# Designing a minibinder for an anti-sigma factor antagonist

How do you cover a patch of protein that is greasy and charged at once? Our target, an anti-sigma factor antagonist from Bacillota, presents leucines and a methionine on helices that also carry arginines and an aspartate. A binder has to bury the hydrocarbon without stranding the charges.

Here is the target: MKIEKTVDGTAAMLSLSGSLDALTAGELEAAVAALGEGITDLVLDLEKLEYVSSAGLRQFALAQRRMAGKGSFSLVRVPAFVRDVLTMTGLINHMEVLG

And here is the starting design, a helical minibinder of 94 residues: SIDEVYDKLVKVFKLAKKNPLNSKNLKKYLKLLDQIQKELDEYPDDDVDADFIKILVDNAKKLFRKLLKAIKEGDEEEEKFYEKKIRKFVKLFV

Modelled complex:
Amino acid sequence: MKIEKTVDGTAAMLSLSGSLDALTAGELEAAVAALGEGITDLVLDLEKLEYVSSAGLRQFALAQRRMAGKGSFSLVRVPAFVRDVLTMTGLINHMEVLG
Amino acid sequence: SIDEVYDKLVKVFKLAKKNPLNSKNLKKYLKLLDQIQKELDEYPDDDVDADFIKILVDNAKKLFRKLLKAIKEGDEEEEKFYEKKIRKFVKLFV
Repeated sequence: MKIEKTVDGTAAMLSLSGSLDALTAGELEAAVAALGEGITDLVLDLEKLEYVSSAGLRQFALAQRRMAGKGSFSLVRVPAFVRDVLTMTGLINHMEVLG
Repeated sequence: SIDEVYDKLVKVFKLAKKNPLNSKNLKKYLKLLDQIQKELDEYPDDDVDADFIKILVDNAKKLFRKLLKAIKEGDEEEEKFYEKKIRKFVKLFV
């Protein structure tokens, strides 16, 4: 899986490409953990995400919780299949999904 | 541990995948989910893993209750709809 980070002030965007599963979930966890204390707003760009498993969904929830109380967390450019999985699991009601 | 609670949830999903989704089984699964919920309530409010599992438990309970209601009312189209939704949902975890 490929993760590209862009930082603008207190906002960070992580652009995910490839498969987010049990084998790659740790890469996302590490990228989120490596964000500096000054980052209060996190956006995950999922346009190039090709697959997500339950382990990947857990990482979305962990990333959201890490930003809780600091600022914001959102998913952007969400492919239809990812939106379907978020709906199917009920997670869509617990995170901000923007397009 | 939270991993053991998650394993209990996955076992409920395995049962739902392997067995008919009839009233008897759905009531059994709802009882098991209630027990899992009680275990989750013992975790701190800020435990991220417990919160994740709570969301899944709440979603599972909602789906099983919807199917159980459809069976009780004899609504065959709703039965097929929620049976399909349950199978897709549990498949993500087994």

At the outset, the binder's third helix lays Phe52 against target Leu57, Arg58 and Leu91, while its fourth helix covers target Val85, Met88 and Thr89. Each candidate is compared with the parent sequence, the best design so far. All the structures, and every verdict on whether a mutation helps binding, come from computation rather than measurement.

## F52Y/I55L

We begin with F52Y/I55L, and the predicted effect is negative. Binder Tyr52 keeps the phenylalanine's contacts and adds a hydrogen bond to the backbone of target Ser54. Binder Leu55 still lies against target Leu91 and His94, and also reaches Gly90. Meanwhile, binder Asn59 moves its hydrogen bond from the backbone of target Met88 to that of Thr89. Burying a hydroxyl may cost more than its bond repays, or leucine may fit less well; we cannot separate the two.

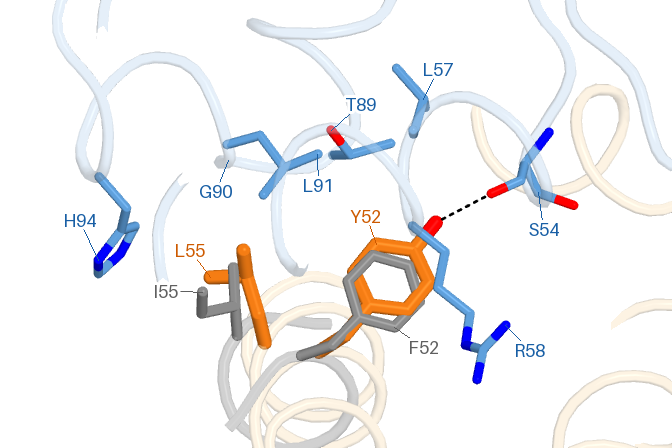
F52Y/I55L, with old side chains gray, new ones orange, and target residues, including Ser54, Arg58 and Leu91, blue. In every panel, a dashed line is a polar contact in that particular model; the discussion ignores those that don't recur across predictions.

## L92R

With L92R, the modelled interaction gets weaker. Binder Leu92, in the fourth helix, rests on target Val85 and Met88. Arginine preserves those contacts and hydrogen-bonds to the backbone of target Val52, but it probably pays for bringing a charge into nonpolar surroundings.

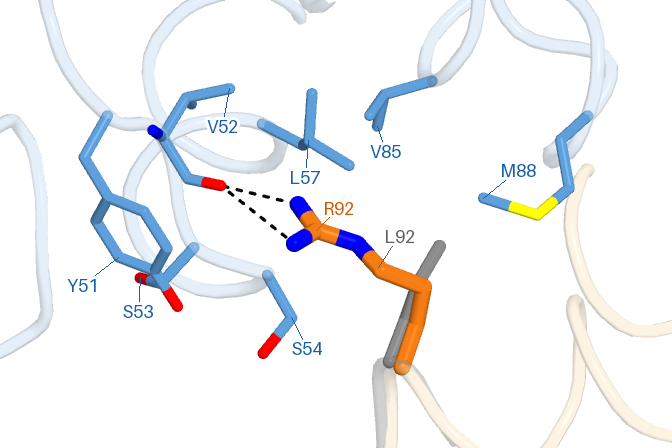
L92R with target Val52, Val85 and Met88.

## L33F

L33F is predicted to be helpful. Neither side chain at this second-helix position makes steady contact with the target, so the benefit is presumably indirect, perhaps through the packing of the binder's own helices. Binder Val48 gains contact with target Ala61, binder Asn59 shifts its hydrogen bond to the target's Thr89 backbone, and binder Asp51 loses its salt bridge to target Arg65. We carry L33F forward.

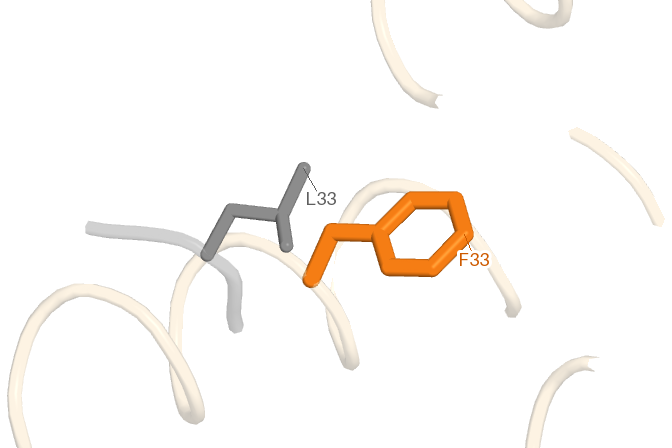
L33F, with no target residue near enough to show.

## F52D/I55W

Predicted affinity falls sharply with F52D/I55W, and the complex can no longer be modelled with confidence. In the parent sequence, both binder residues lie against target Leu91. Aspartate strips away an aromatic surface, while tryptophan demands much more room than isoleucine. Either could upset the fit, but we have no reliable contacts to tell us which.

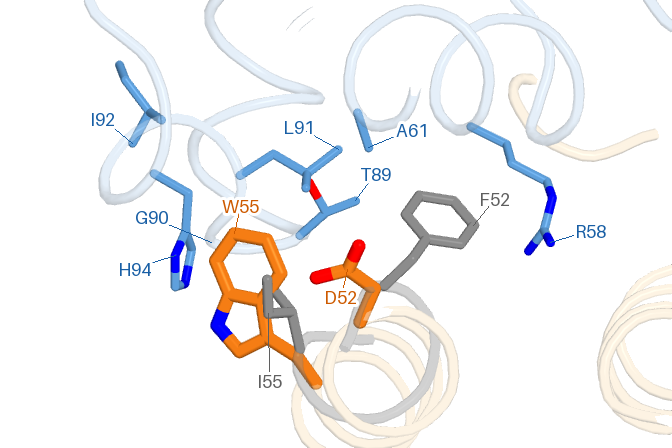
F52D/I55W with target Arg58, Leu91 and His94.

## D51N

D51N is predicted to be harmless. Binder Asp51, in the third helix, has already lost its salt bridge, and asparagine finds no steady partner either. The charge appears dispensable, and we keep the parent sequence.

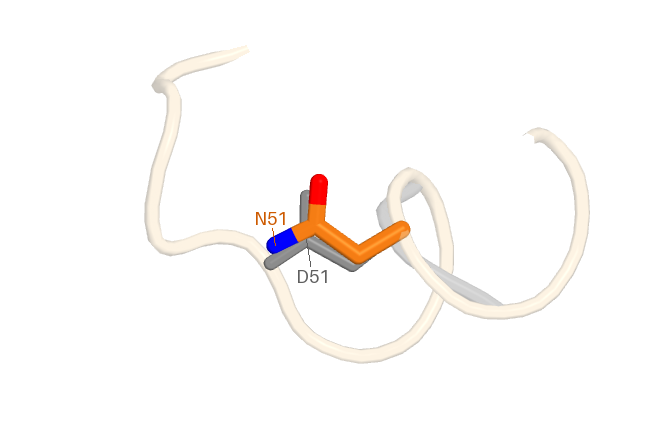
D51N, with no target residue close by.

## F52W

For F52W, the predicted effect is negative. The larger ring touches target Arg58 and Ala61 but gives up Leu57 and Leu91, and binder Leu92 slips off target Met88. This mutation stands alone, so we can infer that phenylalanine suits the space between those leucines better than tryptophan does.

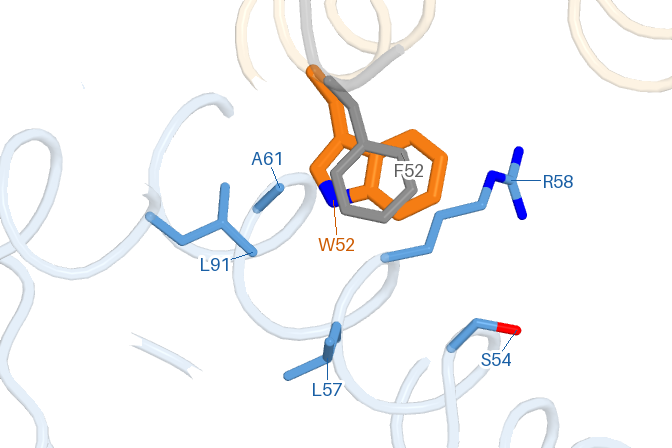
F52W with target Leu57, Arg58, Ala61 and Leu91.

## D49E/N59V

The modelled interaction gets much weaker with D49E/N59V, both in the third helix. Binder Glu49 maintains the salt bridge to target Arg58, and binder Asp3 gains one too. Binder Val59 still touches target Thr89, but has no amide with which to hydrogen-bond to its backbone. That lost bond is the natural suspect, although the longer acid may contribute.

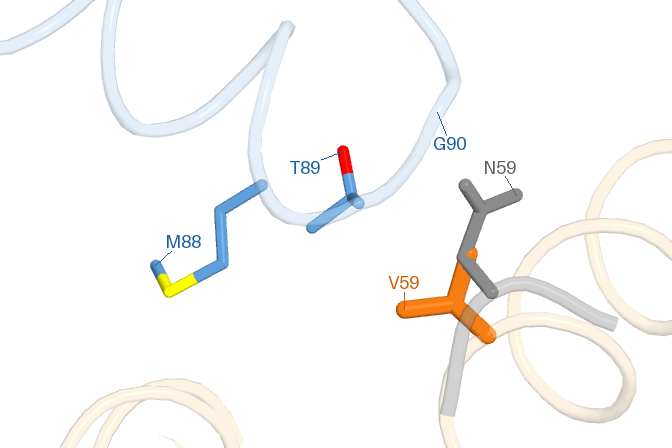
N59V with target Met88, Thr89 and Gly90.

## Y6F/D41K

Y6F/D41K leaves predicted affinity about where it was. Without its hydroxyl, binder residue 6, in the first helix, loses a hydrogen bond to target Ser54 and only grazes it. Binder residue 41 has no steady target partner with either charge, and binder Leu92 loses contact with target Met88. The tyrosine's bond seems to matter little here, and the parent sequence stays.

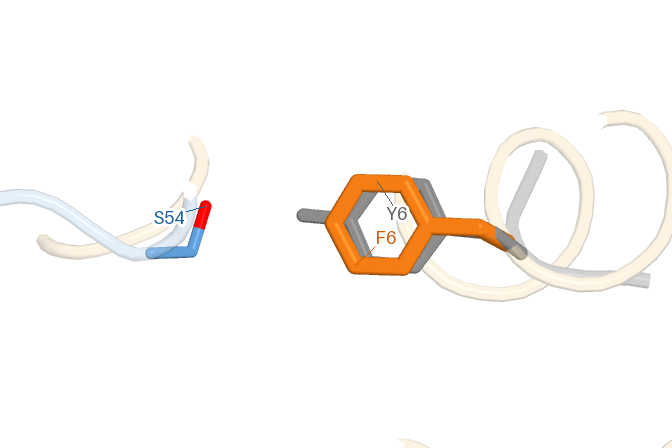
Y6F with target Ser54.

## I55A/N59L/F93L

I55A/N59L/F93L is predicted to be very harmful, leaving no trustworthy model of the complex. Alanine shortens the binder side chain that covered target Gly90, Leu91 and His94. Leucine at binder position 59 cannot hydrogen-bond to target Thr89, and leucine at 93 removes the ring that rested on target Ser54. With all these changed together, we cannot assign the blame.

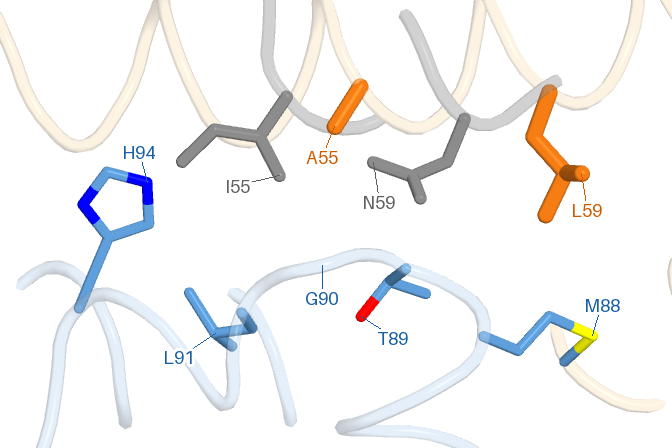
I55A and N59L with target Thr89, Leu91 and His94.

## A16V/K17G/R87N

Predicted affinity rises with A16V/K17G/R87N. These positions, in the binder's first and fourth helices, make no steady target contact before or after. Elsewhere, binder Asp3 forms a salt bridge with target Arg58, while binder Tyr6 leans on that arginine and hydrogen-bonds to the backbone of target Ala55. The first helix may be settling differently, though the contacts do not show which mutation is responsible. This candidate becomes the parent sequence.

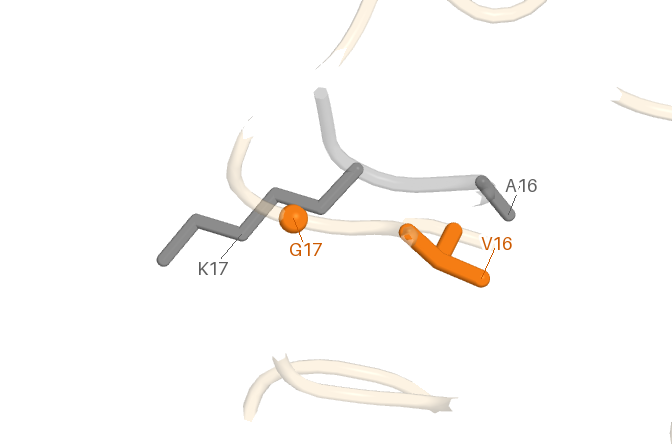
A16V and K17G, with no target residue near enough to show.

## K85R/V90A

The predicted effect of K85R/V90A, both in the fourth helix, is positive. Binder Lys85 only brushes target Met88, whereas arginine lies against it and forms a salt bridge with target Asp84. Arginine's reach and flat, charged tip plausibly suit a methionine next to an acid. Binder residue 90 has no steady target contact in either form, but could contribute indirectly, and binder Tyr6 stops leaning on target Arg58. Both mutations go forward.

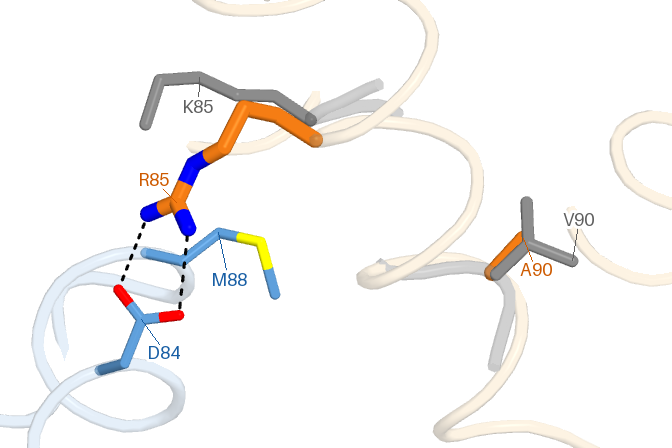
K85R/V90A with target Asp84 and Met88.

## D3W/R85N/F89H

With D3W/R85N/F89H, predicted affinity falls steeply. Binder Trp3 lies against target Arg58 but cannot replace the salt bridge. Binder Asn85 loses the bridge to target Asp84 and scarcely reaches Met88, while binder His89 keeps target Met88 but lets go of Thr89. Binder Val48 also leaves target Ala61. Binder Asn59 picks up a hydrogen bond to the target's Met88 backbone, apparently too little to offset the combined loss of charge pairing and nonpolar cover.

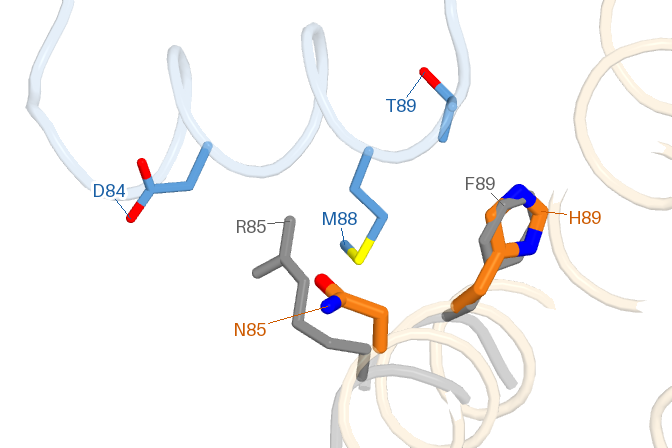
F89H and R85N with target Asp84, Met88 and Thr89.

## E78A

E78A has a neutral predicted effect. This fourth-helix position has no steady target contact as glutamate or alanine, so the parent sequence stands.

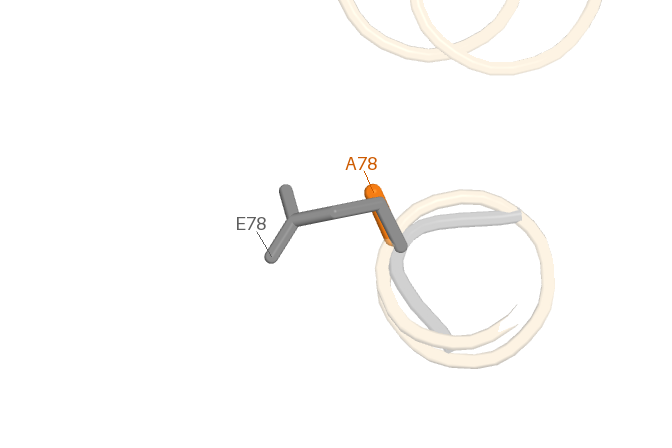
E78A, with no target residue close by.

## E76K/E78A/E79I

The modelled interaction is essentially unchanged by E76K/E78A/E79I. The charge on this stretch of the fourth helix shifts considerably, but none of these binder residues engages the target before or after. We do not adopt the mutations.

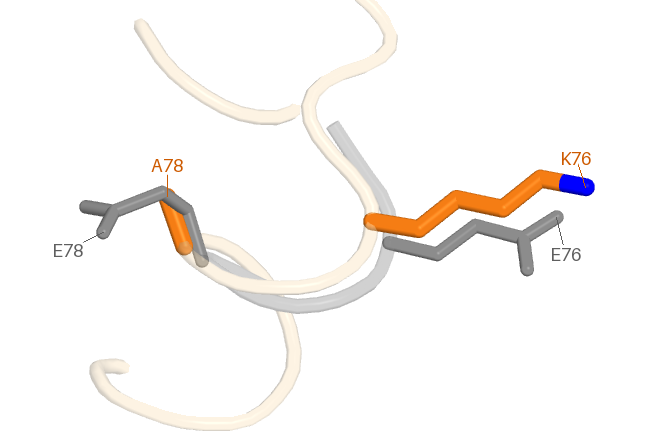
E76K and E78A, with no target residue in view.

## K18A/D34S

K18A/D34S is predicted to be harmless. It removes a charge from each of the binder's first two helices, at positions without steady target partners, and we leave it aside.

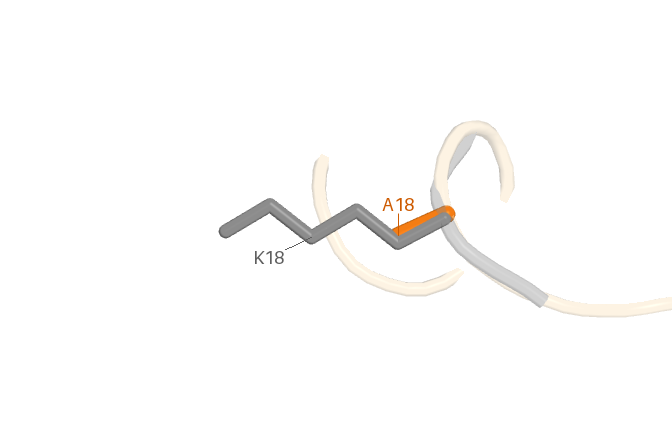
K18A, with no target residue near enough to show.

## K18A/F64Q/E78A

Predicted affinity holds level with K18A/F64Q/E78A. Even exchanging a ring for an amide in the third helix makes little difference, probably because binder position 64, like the other two, stays clear of the target. The parent sequence remains.

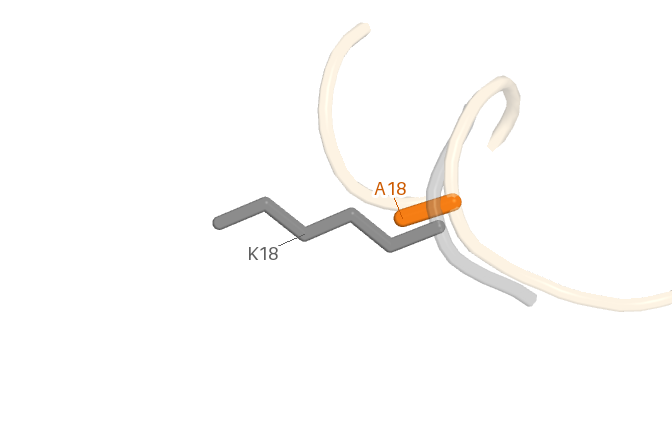
K18A, with no target residue close by.

## L32E

For L32E, the predicted effect is negligible. Neither leucine nor glutamate at this second-helix position holds a target contact, and we retain the parent sequence.

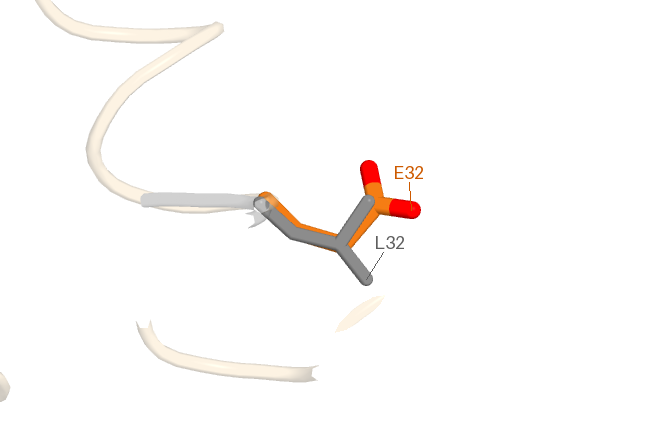
L32E, with no target residue in view.

## What this target wants

The best design carries A16V/K17G/L33F/K85R/R87N/V90A. Its predicted binding is far stronger than that of the starting design, and its interface is modelled with confidence.

Here is its sequence: SIDEVYDKLVKVFKLVGKNPLNSKNLKKYLKLFDQIQKELDEYPDDDVDADFIKILVDNAKKLFRKLLKAIKEGDEEEEKFYEKRINKFAKLFV

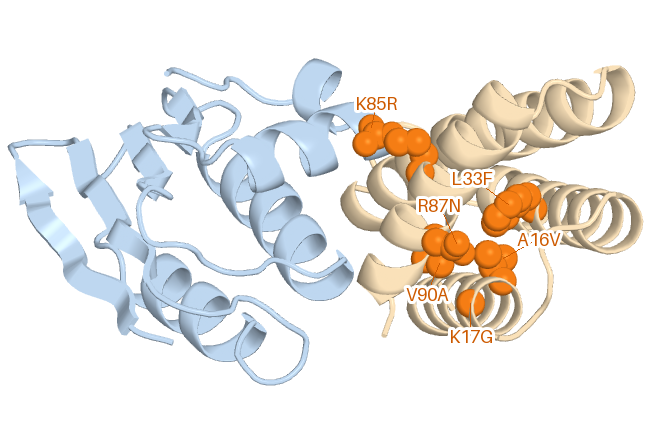
The final complex, with the target pale blue, the binder pale orange, and side chains that differ from the start as orange spheres.

The predictions favor a nonpolar center of well-matched size. Binder Phe52 covers target Leu57, Arg58, Ala61 and Leu91, with binder Ile55 and Leu56 joining it on that last leucine. In the fourth helix, binder Phe89 covers target Met88 and Thr89, and binder Leu92 rests on target Val85 while its backbone hydrogen-bonds with target Ser54.

Around that center, they favor complementary polar groups: binder Asp3 and Asp49 for target Arg58, binder Arg85 and Lys88 for target Asp84, and the amide of binder Asn59 for the target's Thr89 backbone. Support for these comes from modelled contacts and combined mutations, so their individual worth is uncertain.

The clearest things to avoid are tryptophan at binder position 52 and arginine at 92. Every candidate that replaces binder Ile55 or Asn59 also fares worse, though always with other mutations present. Most changes tried away from the interface are neutral, but some, such as L33F, improve predicted binding. Above all, the predictions favor preserving the nonpolar fit, even over a substitution that offers a new hydrogen bond.